Mutants of an antibody Fv against a bacterial PIN domain-containing protein

Target, a bacterial PIN domain-containing protein: MYLLDTDHISILDRGGQQAQQLLKKLAAITSSEVATTIITYEEQMRGWLSYIAKTSSIETQVVAYRRLEKHLANYRTIPIVGFDEKAGQVFQELRVTYPRLGSMDLKIAAISMVNQAILLTRNLSDFGQIAGLRAEDWTITGN

Starting Fv: VH: QVQLVQSGAEVKKPGASVKVSCKAFGYISLFELFHWVRQAPGQGLEWVGWINIEFDFTNYAQKFQGRVTMTRDTSISTAYMELSRLRSDDTAVYYCARSWLFKNRGLIWGQGTMVTVSS VL: DIQMTQSPSSVSASVGDRVTIACRASESIRNRLNWYQQRPGKAPQLLIYAASRLKSGVPSRFSGSGSGTDFTLTINSLQPEDFATYYCQQGRKDPLTFGGGTKLEIK

This is the structural model for those sequences.
């Protein structure tokens, strides 16, 4: 199983050549082995709610809500892995061992570890510190 | 879930090109693929390729590489397949079909478009 | 490319019979096997996905089994409307490939 972190999902949402290259790599593993986490969904939703709150005209609000509908459609078509009791237990252990790493990252790591997944992330400097976590960056082939 | 409606039948001469359309109704996500599959009269099913409408990203079967072009118009949620340098053995029903890149749900088919290539 | 071998190529059966159609992949496709029904002059329609999952609205007399390389479609208590051609298809990797089809003829 491969789990997309927020940065990998954001590249796909943004589009362009980098998104096409990433999607090509993901399409090559086209079993149901690709998912994202509920934590990634939470992070992107907070970003969208903040963006919508900053819109000032009805016209920009209409566009912003249309983009939110597209975001919802995307998450309906990619599997999402939840934060269950097993992930919660692993998260508590990781928080003690890695107190300088952010809680959202440790929750993503916990989900990835309990599912024996490979986490796809650009943040190898943080995730690479976690013993037993497999992490890879599939975005490094260029901008 | 999503209805696929294809353009009407075409009659072409050898050497011409044909362009078939497939309109999707409903909301399309980034992770959906539109396949083209053809069936010659009395024959089985042959995969031509797919397009991702949102990224304009394609994958073609090797047999059709260099003769097929798949395009899209995102404003009307429509995929296109163009086949060039037509031969009589390209006579077939051309189906579009939808799948989900990360969901194991099979293909959902359009009604098909008959393309007849004759002199 | 993954080759899909489907057998038999045709079968004649009576209403009420049990019919079994086999499909074999040239390499493991795990559970990425789909079955389609095609009535004369109509588009294929999905019957079964993920080897054994019935699409919503498909009668329970249809069932699928298998994993890896060997798969089976079974029709219990054959009905007149089941006269059609059946195709298996692997969805593990591109190019997508289909079995040669099984024409089911009602006696």
């Amino acid at each position: 199983m491969y789990l997309l972190d927020t940065d990998h999902i954001s590249i796909l949402d943004r589009g362009g050549q980098q998104a096409q290259q990433l999607l090509k790599k993901l399409a090559a593993i086209t079993s149901s082995e690709v998912a994202t986490t509920i934590i990634t969904y939470e992070e992107q939703m907070r970003g969208w709610l903040s963006y919508i709150a900053k819109t000032s005209s009805i016209e920009t609000q209409v566009v912003a809500y249309r983009r939110l509908e597209k975001h919802l459609a995307n998450y309906r078509t990619i599997p999402i892995v939840g934060f269950d009791e097993k992930a919660g237990q692993v998260f508590q252990e990781l928080r003690v061992t890695y107190p300088r790493l952010g809680s959202m990252d440790l929750k993503i790591a916990a989900i990835s570890m309990v599912n024996q997944a490979i986490l796809l992330t650009r943040n190898l400097s943080d995730f690479g510190q976690i013993a037993g976590l497999r992490a890879e960056d599939w975005t490094i082939t260029g901008n | 879930q999503v209805q696929l409606v294809q353009s009407g039948a075409e009659v072409k001469k050898p050497g011409a090109s044909v362009k078939v359309s497939c309109k999707a109704f409903g909301y399309i996500s980034l992770f959906e693929l539109f396949h083209w599959v053809r069936q010659a009269p009395g024959q089985g099913l042959e995969w031509v390729g797919w397009i991702n409408i949102e990224f304009d990203f394609t994958n073609y079967a090797q047999k059709f590489q260099g003769r097929v072009t798949m395009t899209r118009d995102t404003s009307i949620s429509t995929a296109y397949m163009e086949l060039s340098r037509l031969r009589s053995d390209d006579t077939a029903v051309y189906y579009c079909a939808r799948s989900w890149l990360f969901k194991n749900r099979g293909l959902i088919w359009g009604q098909g478009t008959m393309v007849t290539v004759s002199s | 490319d993954i080759q899909m071998t489907q057998s038999p190529s045709s079968v004649s059966a009576s209403v009420g019979d049990r019919v079994t159609i086999a499909c074999r992949a040239s390499e493991s496709i795990r559970n990425r096997l789909n079955w389609y029904q095609q009535r004369p002059g109509k588009a294929p329609q999905l019957l079964i996905y993920a080897a054994s999952r019935l699409k919503s609205g498909v009668p329970s007399r249809f069932s699928g089994s298998g994993s890896g390389t060997d798969f089976t479609l079974t029709i219990n208590s054959l009905q007149p409307e089941d006269f059609a051609t059946y195709y298996c298809q692997q969805g593990r990797k591109d190019p997508l490939t289909f079995g040669g089809g099984t024409k089911l003829e009602i006696k």

The modelled site was mostly helical. It included a nonpolar surface formed by target Leu12, Ala19, Leu23, Leu26, Ala27, Val34 and Ile78, and a more polar stretch carrying target Glu69, Lys70, Asn74 and Thr77. All structures and mutation effects were inferred from computational predictions, and none was measured. Residues are numbered sequentially along each chain, without an antibody numbering scheme. Each mutant was made from, and compared with, the best design at that point, called the template.

The first mutant combined heavy-chain Phe55→Tyr + Phe57→Asn in CDR-H2. Phe55 had rested against target Leu12, Gly15, Ala19 and Leu23, with a backbone hydrogen bond to Gln20, while Phe57 had touched target Lys24. Upon this double mutation, the complex was predicted to form less readily. Neither new residue could be placed reliably. Added polarity beside a largely nonpolar surface may have been unfavorable, but the effects of the two mutations could not be separated.

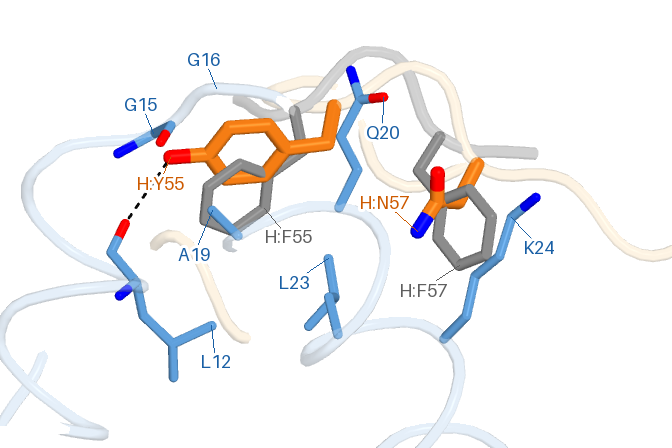
Heavy-chain Phe55→Tyr + Phe57→Asn, with old side chains in gray, new ones in orange and target residues, including Leu12, Leu23 and Lys24, in blue. Here and below, any dashes link polar atoms that lie close in one sampled model; a bond that most other predictions lack is treated as absent in the text.

Heavy-chain Phe102→Gly removed a CDR-H3 ring that had nestled among target Leu26, Val34 and Ile78. This mutant's predicted engagement with the target faded sharply. Its bound arrangement was uncertain. Glycine has no side chain to cover this hydrophobic patch and also makes a loop more flexible, and either effect could have contributed.

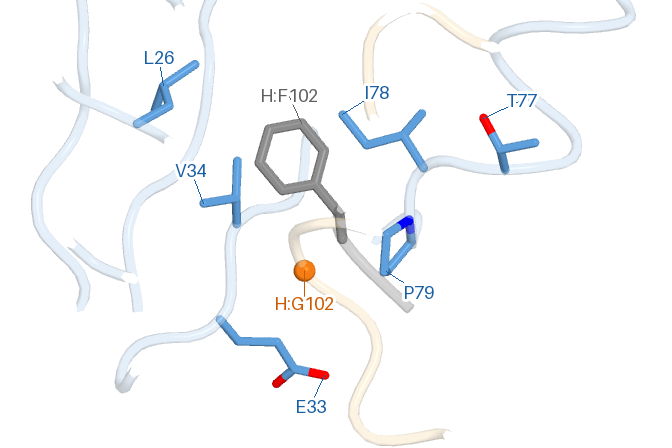
Heavy-chain Phe102→Gly with target Leu26, Val34 and Ile78.

Heavy-chain Phe102→Tyr added a hydroxyl to the same ring, which had faced target Leu26, Val34 and Ile78. For this binder, the mutation was predicted to hinder binding severely. No dependable pose emerged. A buried hydroxyl needs both room and a hydrogen-bond partner, and the patch may have offered neither.

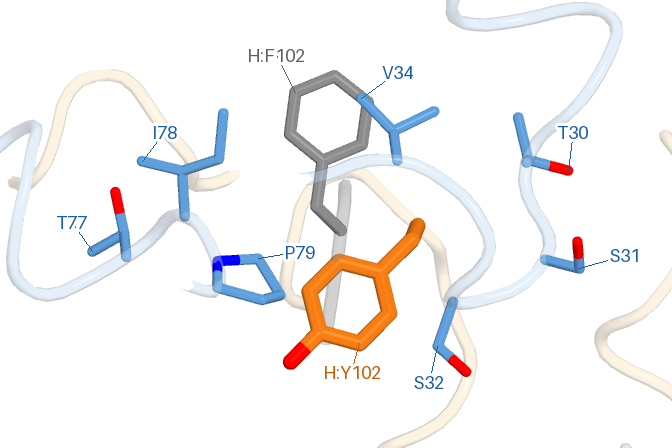
Heavy-chain Phe102→Tyr, laid onto the template's pose, with target Ser31, Val34 and Ile78.

Light-chain Arg92→Asn shortened and neutralized a CDR-L3 residue that had only grazed target Thr30. As a result, predicted affinity was neither gained nor lost, and the template kept arginine. Asn92 made similarly faint contact, while light-chain Arg30 acquired a hydrogen bond to the backbone of target Thr30. The positive charge at position 92 appeared dispensable.

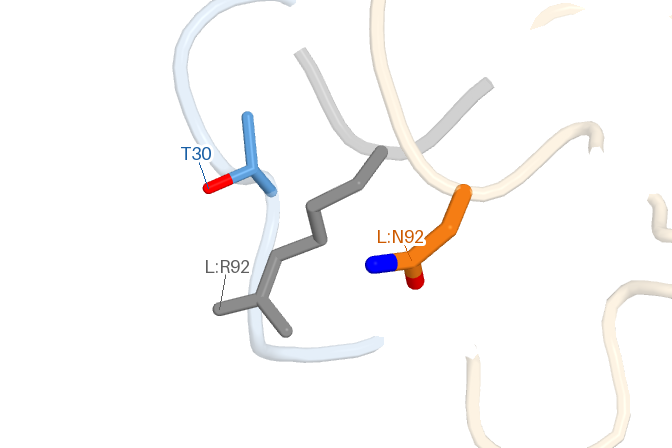
Light-chain Arg92→Asn beside target Thr30.

Heavy-chain Phe102→Leu substituted a smaller, aliphatic side chain for the ring that had contacted target Leu26, Val34 and Ile78. The mutation made the Fv bind worse in the prediction, and the new contacts could not be assigned with confidence. The loss was milder than with glycine or tyrosine, suggesting that a nonpolar side chain met part of the need, while the size and flat shape of phenylalanine supplied the rest.

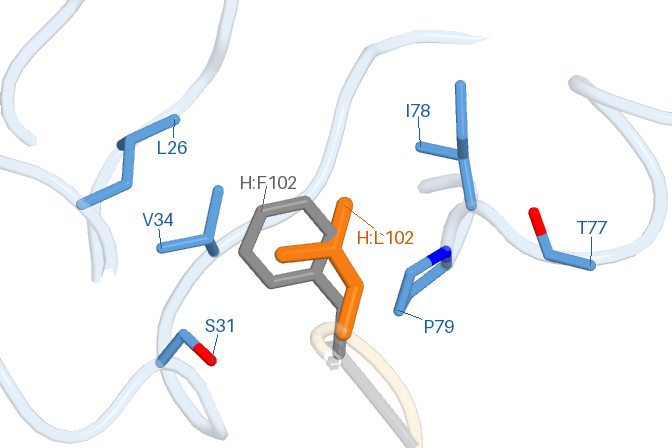
Heavy-chain Phe102→Leu with target Leu26, Val34, Ile78 and Pro79.

Heavy-chain Leu30→Val trimmed a CDR-H1 residue that had touched target Leu12, Asp13 and Asn74 and formed a backbone hydrogen bond to Asn74. Upon this mutation, the modelled complex formed about as readily, and leucine stayed in the template. Valine no longer reached target Leu12 or Asp13 but preserved the packing and hydrogen bond with Asn74. Those retained interactions may have mattered more than side-chain length.

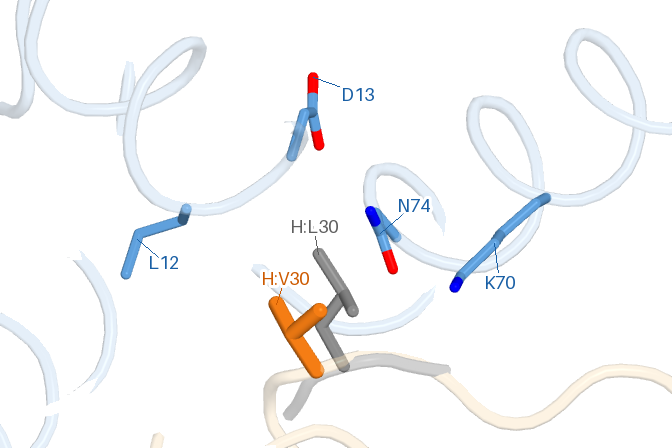
Heavy-chain Leu30→Val with target Leu12, Asp13 and Asn74.

Heavy-chain Tyr27→Asn replaced a CDR-H1 ring that had lain against target Glu69 and Lys70. The mutant's predicted engagement remained steady, and the template was unchanged. Asparagine merely brushed target Glu69 and Ala73. Since the packing was given up without evident cost, the ring probably contributed little on this charged part of the helix.

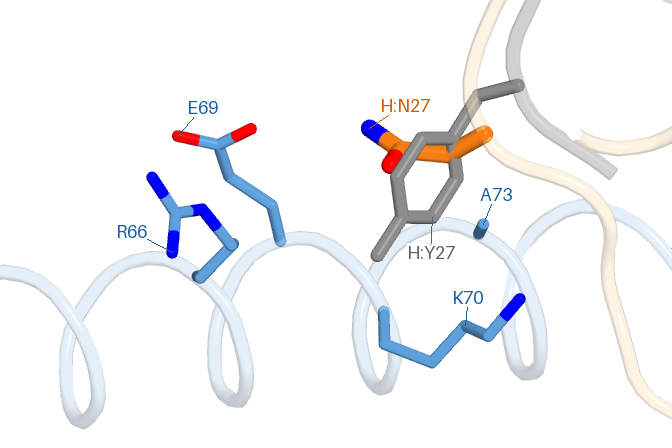
Heavy-chain Tyr27→Asn with target Glu69, Lys70 and Ala73.

Heavy-chain Trp100→Tyr put a smaller aromatic residue in CDR-H3, where tryptophan had leaned on target Thr77. The result was a gain in predicted affinity, and this mutant became the template. Tyrosine touched the same threonine, so the contacts did not explain the gain. Possibly the bulky indole was harder to accommodate beside this small polar residue.

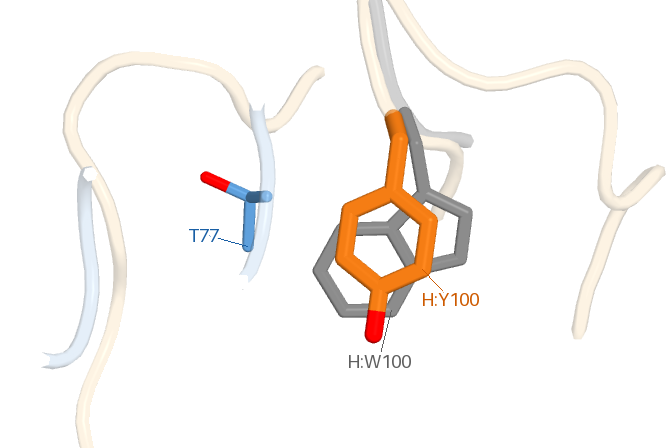
Heavy-chain Trp100→Tyr beside target Thr77.

Heavy-chain Tyr100→Thr then removed the ring next to target Thr77 altogether. The Fv was predicted to bind no differently, and Tyr100 was retained. Threonine still met target Thr77, and light-chain Arg92 gained a hydrogen bond to the backbone of target Thr30. Heavy-chain position 100 thus seemed not to need an aromatic residue, as both smaller, hydroxyl-bearing replacements for tryptophan served about equally.

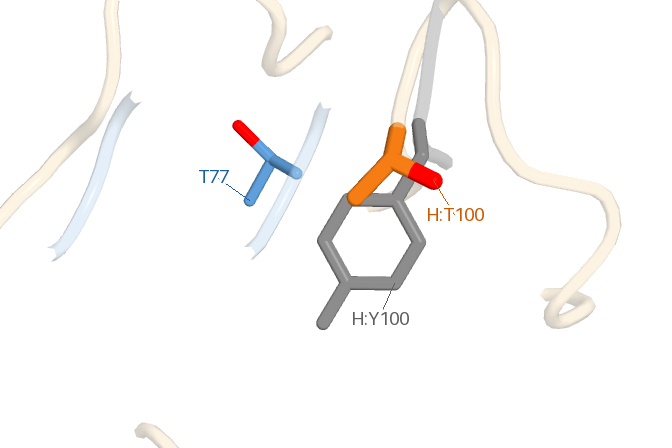
Heavy-chain Tyr100→Thr beside target Thr77.

Heavy-chain Tyr27→Arg introduced a positive charge where tyrosine, in the current template, had contacted target Glu69, Lys70 and Ala73. Upon this mutation, the complex was expected to form less readily. Arginine packed against target Glu69 and made a salt bridge with it, but lost the other contacts. Lost packing alone was an unlikely cause, because asparagine had been tolerated here in the earlier template. Repulsion from nearby target Arg66 and Lys70, or the cost of ordering a long charged side chain, may have outweighed the salt bridge.

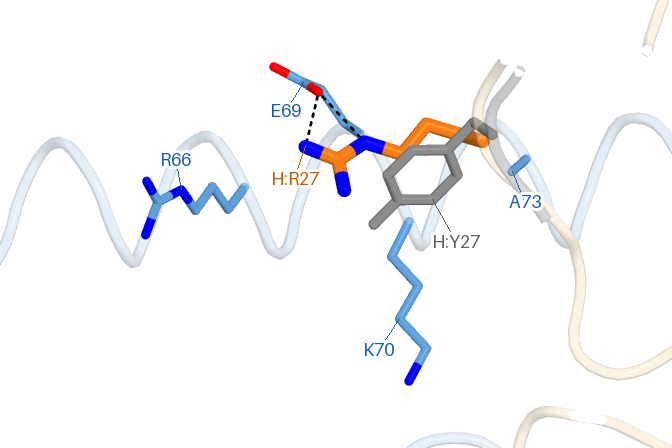
Heavy-chain Tyr27→Arg with target Arg66, Glu69, Lys70 and Ala73.

Light-chain Arg92→Tyr placed a ring where arginine had by now settled against target Thr30. Predicted engagement stayed level, and the mutation was not carried forward. Tyrosine covered target Thr30 and Ser31, and light-chain Lys93 also came to touch target Thr30. Together with the asparagine mutant, this suggested that contact with this polar target loop was peripheral and that adding more brought little.

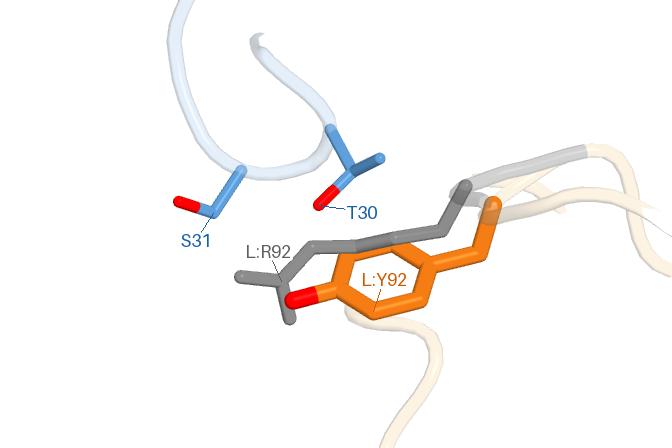
Light-chain Arg92→Tyr with target Thr30 and Ser31.

Heavy-chain Leu101→Ile exchanged a CDR-H3 residue seated on target Leu23 and Ala27 for its isomer. In this Fv, the exchange hindered predicted binding, so leucine remained. Isoleucine reached the same target residues, leaving no lost contact to account for the result. Its branch lies closer to the backbone, which may have fitted the helix face less well or strained the loop next to heavy-chain Phe102.

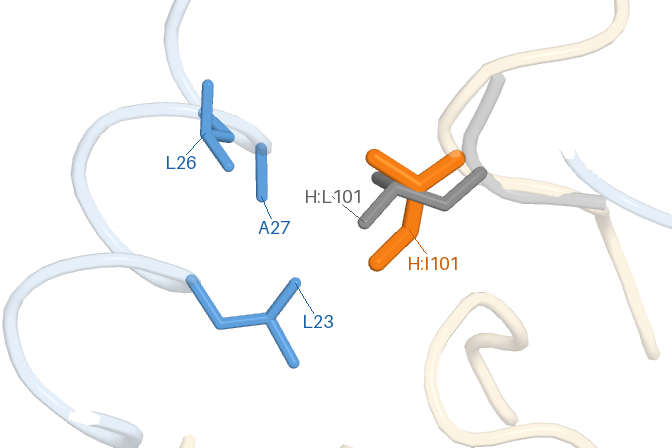
Heavy-chain Leu101→Ile with target Leu23, Leu26 and Ala27.

Heavy-chain Phe57→Val reduced a CDR-H2 side chain that had touched target Leu23 and Lys24 in the template. As a result, computed affinity rose, and Val57 joined Tyr100 in the template. Valine kept those contacts and added target Gln20. Elsewhere, heavy-chain Phe55 gained contact with target Leu12 as heavy-chain Leu30 lost it, and heavy-chain Ser29 lost a hydrogen bond to target Asn74. A compact nonpolar residue may have let CDR-H2 sit more comfortably on the helix, although the accompanying shifts left the cause uncertain.

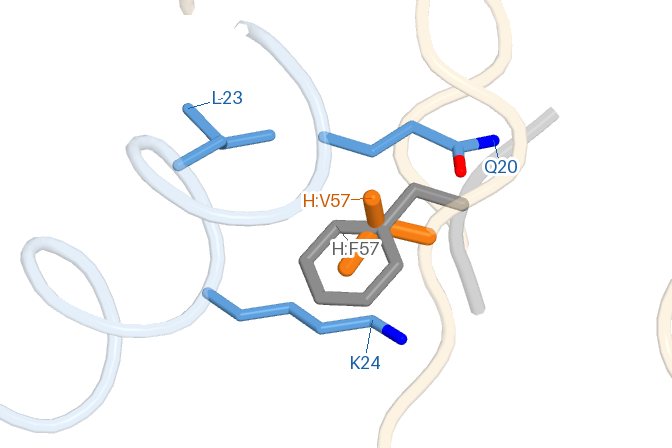
Heavy-chain Phe57→Val with target Gln20, Leu23 and Lys24.

Heavy-chain Phe55→Ile replaced the nearby phenylalanine, which had contacted target Leu12, Ala19 and Leu23 and hydrogen-bonded through its backbone to Gln20. The mutation made the Fv bind better in the prediction and was carried forward. Isoleucine preserved these interactions and also packed against target Gln20. Heavy-chain Leu30 regained target Leu12, heavy-chain Phe31 reached target Thr77, and light-chain Arg32 formed a hydrogen bond to the backbone of target Thr30. Less bulk at heavy-chain position 55 may have improved the seating of the whole interface.

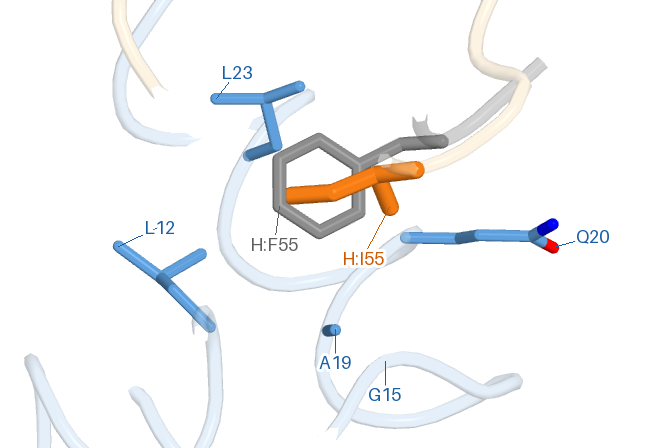
Heavy-chain Phe55→Ile with target Leu12, Ala19, Gln20 and Leu23.

Heavy-chain Leu30→Ile + Ile55→Tyr altered CDR-H1 and CDR-H2 together. Leu30 had touched target Leu12, and Ile55 had touched target Leu12, Ala19, Gln20 and Leu23, while their backbones bonded to target Asn74 and Gln20, respectively. Upon these mutations, the modelled complex formed less readily, and the template stood. Both backbone bonds persisted, and Ile30 added packing on target Asn74. Tyr55 traded packing on target Gln20 for Gly15 and hydrogen-bonded to the backbone of target Leu12. Among other shifts, light-chain Arg92 replaced Arg32 in bonding to target Thr30. Restoring a large ring may have crowded CDR-H2 more than its new hydrogen bond could repay, though this mutant alone did not isolate either mutation.

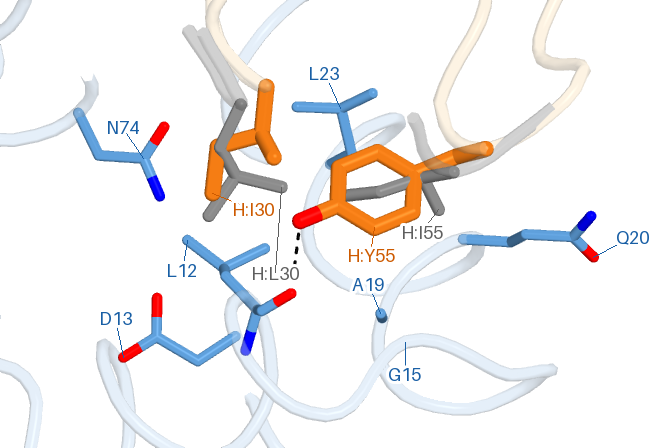
Heavy-chain Leu30→Ile + Ile55→Tyr with target Leu12, Gly15, Gln20, Leu23 and Asn74.

Heavy-chain Leu30→Ile + Ile55→Thr changed the same pair, the leucine that had met target Leu12 and the isoleucine that had spanned target Leu12, Ala19, Gln20 and Leu23. As a result, predicted affinity increased, and both mutations entered the template. Ile30 contacted target Leu12, Asp13 and Asn74, Thr55 packed only against target Leu23, and both backbone hydrogen bonds survived. Heavy-chain Phe31 now reached target Leu4, while light-chain contacts around target Thr30 and Ser31 rearranged. This mutant differed from the preceding one only at heavy-chain position 55, so threonine was favored over tyrosine there, perhaps because a small residue let CDR-H1 settle deeper. The gain over the template could not be assigned to either mutation alone.

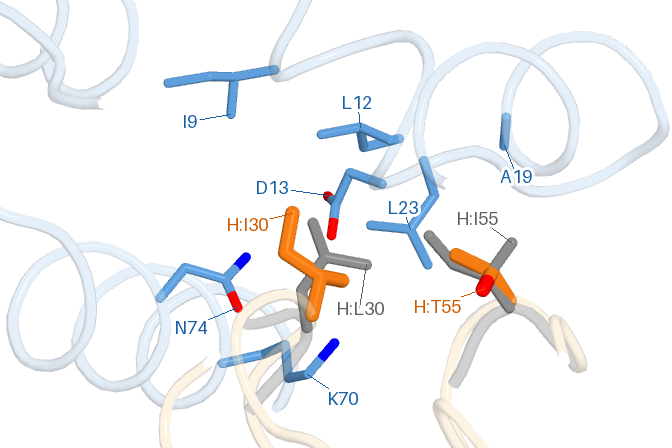
Heavy-chain Leu30→Ile + Ile55→Thr with target Leu12, Asp13, Leu23 and Asn74.

Heavy-chain Lys103→Leu removed the charge from a CDR-H3 residue that had lain along target Thr77, Ile78 and Pro79 and hydrogen-bonded to the backbone of Arg76. The mutant was expected to bind about as well as the template, which kept lysine. Leucine maintained the packing without that hydrogen bond. Heavy-chain Ile28 gained a backbone hydrogen bond to target Lys70, and heavy-chain Ser29 lost its bond to target Asn74. The hydrocarbon portion of lysine may therefore have been more useful than its charged tip.

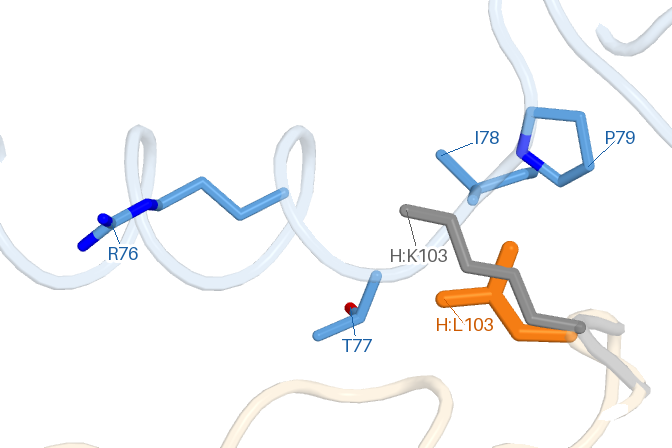
Heavy-chain Lys103→Leu with target Arg76, Thr77, Ile78 and Pro79.

The highest-ranked design of the series carried heavy-chain Leu30→Ile + Phe55→Thr + Phe57→Val + Trp100→Tyr, with the light chain unchanged. It was predicted to bind far better than the starting Fv, and its interface was modelled with confidence.

Final Fv: VH: QVQLVQSGAEVKKPGASVKVSCKAFGYISIFELFHWVRQAPGQGLEWVGWINIETDVTNYAQKFQGRVTMTRDTSISTAYMELSRLRSDDTAVYYCARSYLFKNRGLIWGQGTMVTVSS VL: DIQMTQSPSSVSASVGDRVTIACRASESIRNRLNWYQQRPGKAPQLLIYAASRLKSGVPSRFSGSGSGTDFTLTINSLQPEDFATYYCQQGRKDPLTFGGGTKLEIK

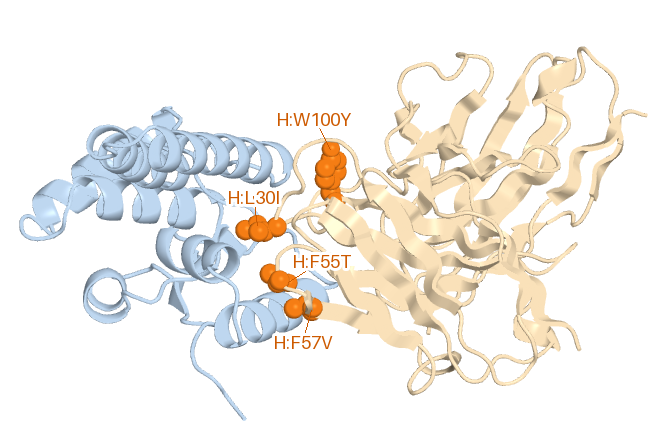
The whole final complex, with the target in pale blue, the Fv in pale orange and the side chains that differ from the start as orange spheres.

Overall, the predictions favored an interface carried by the heavy chain, with closely fitted nonpolar residues in CDR-H3. Heavy-chain position 102 called for phenylalanine against target Leu26, Val34 and Ile78, and position 101 for leucine against target Leu23 and Ala27. In CDR-H2, compact β-branched side chains were preferred near target Gln20 and Leu23: valine at heavy-chain position 57, and at position 55 isoleucine or, together with Ile30, threonine. In CDR-H1, heavy-chain position 30 accepted several aliphatic residues, all keeping the backbone hydrogen bond to target Asn74. Heavy-chain Ser29, Phe31 and Glu54, the last paired with target Lys70, also contacted the site but were never varied.

The predictions were more permissive at heavy-chain position 100 (tyrosine or threonine), heavy-chain position 103 (lysine or leucine), heavy-chain position 27 (tyrosine or asparagine) and light-chain position 92. In the heavy chain, they disfavored shrinking Phe102 or adding a hydroxyl to it, isoleucine at 101, tryptophan at 100, arginine at 27 and aromatic bulk at 55 or 57. On this target, side-chain size and shape appeared to count for more than an additional hydrogen bond or salt bridge.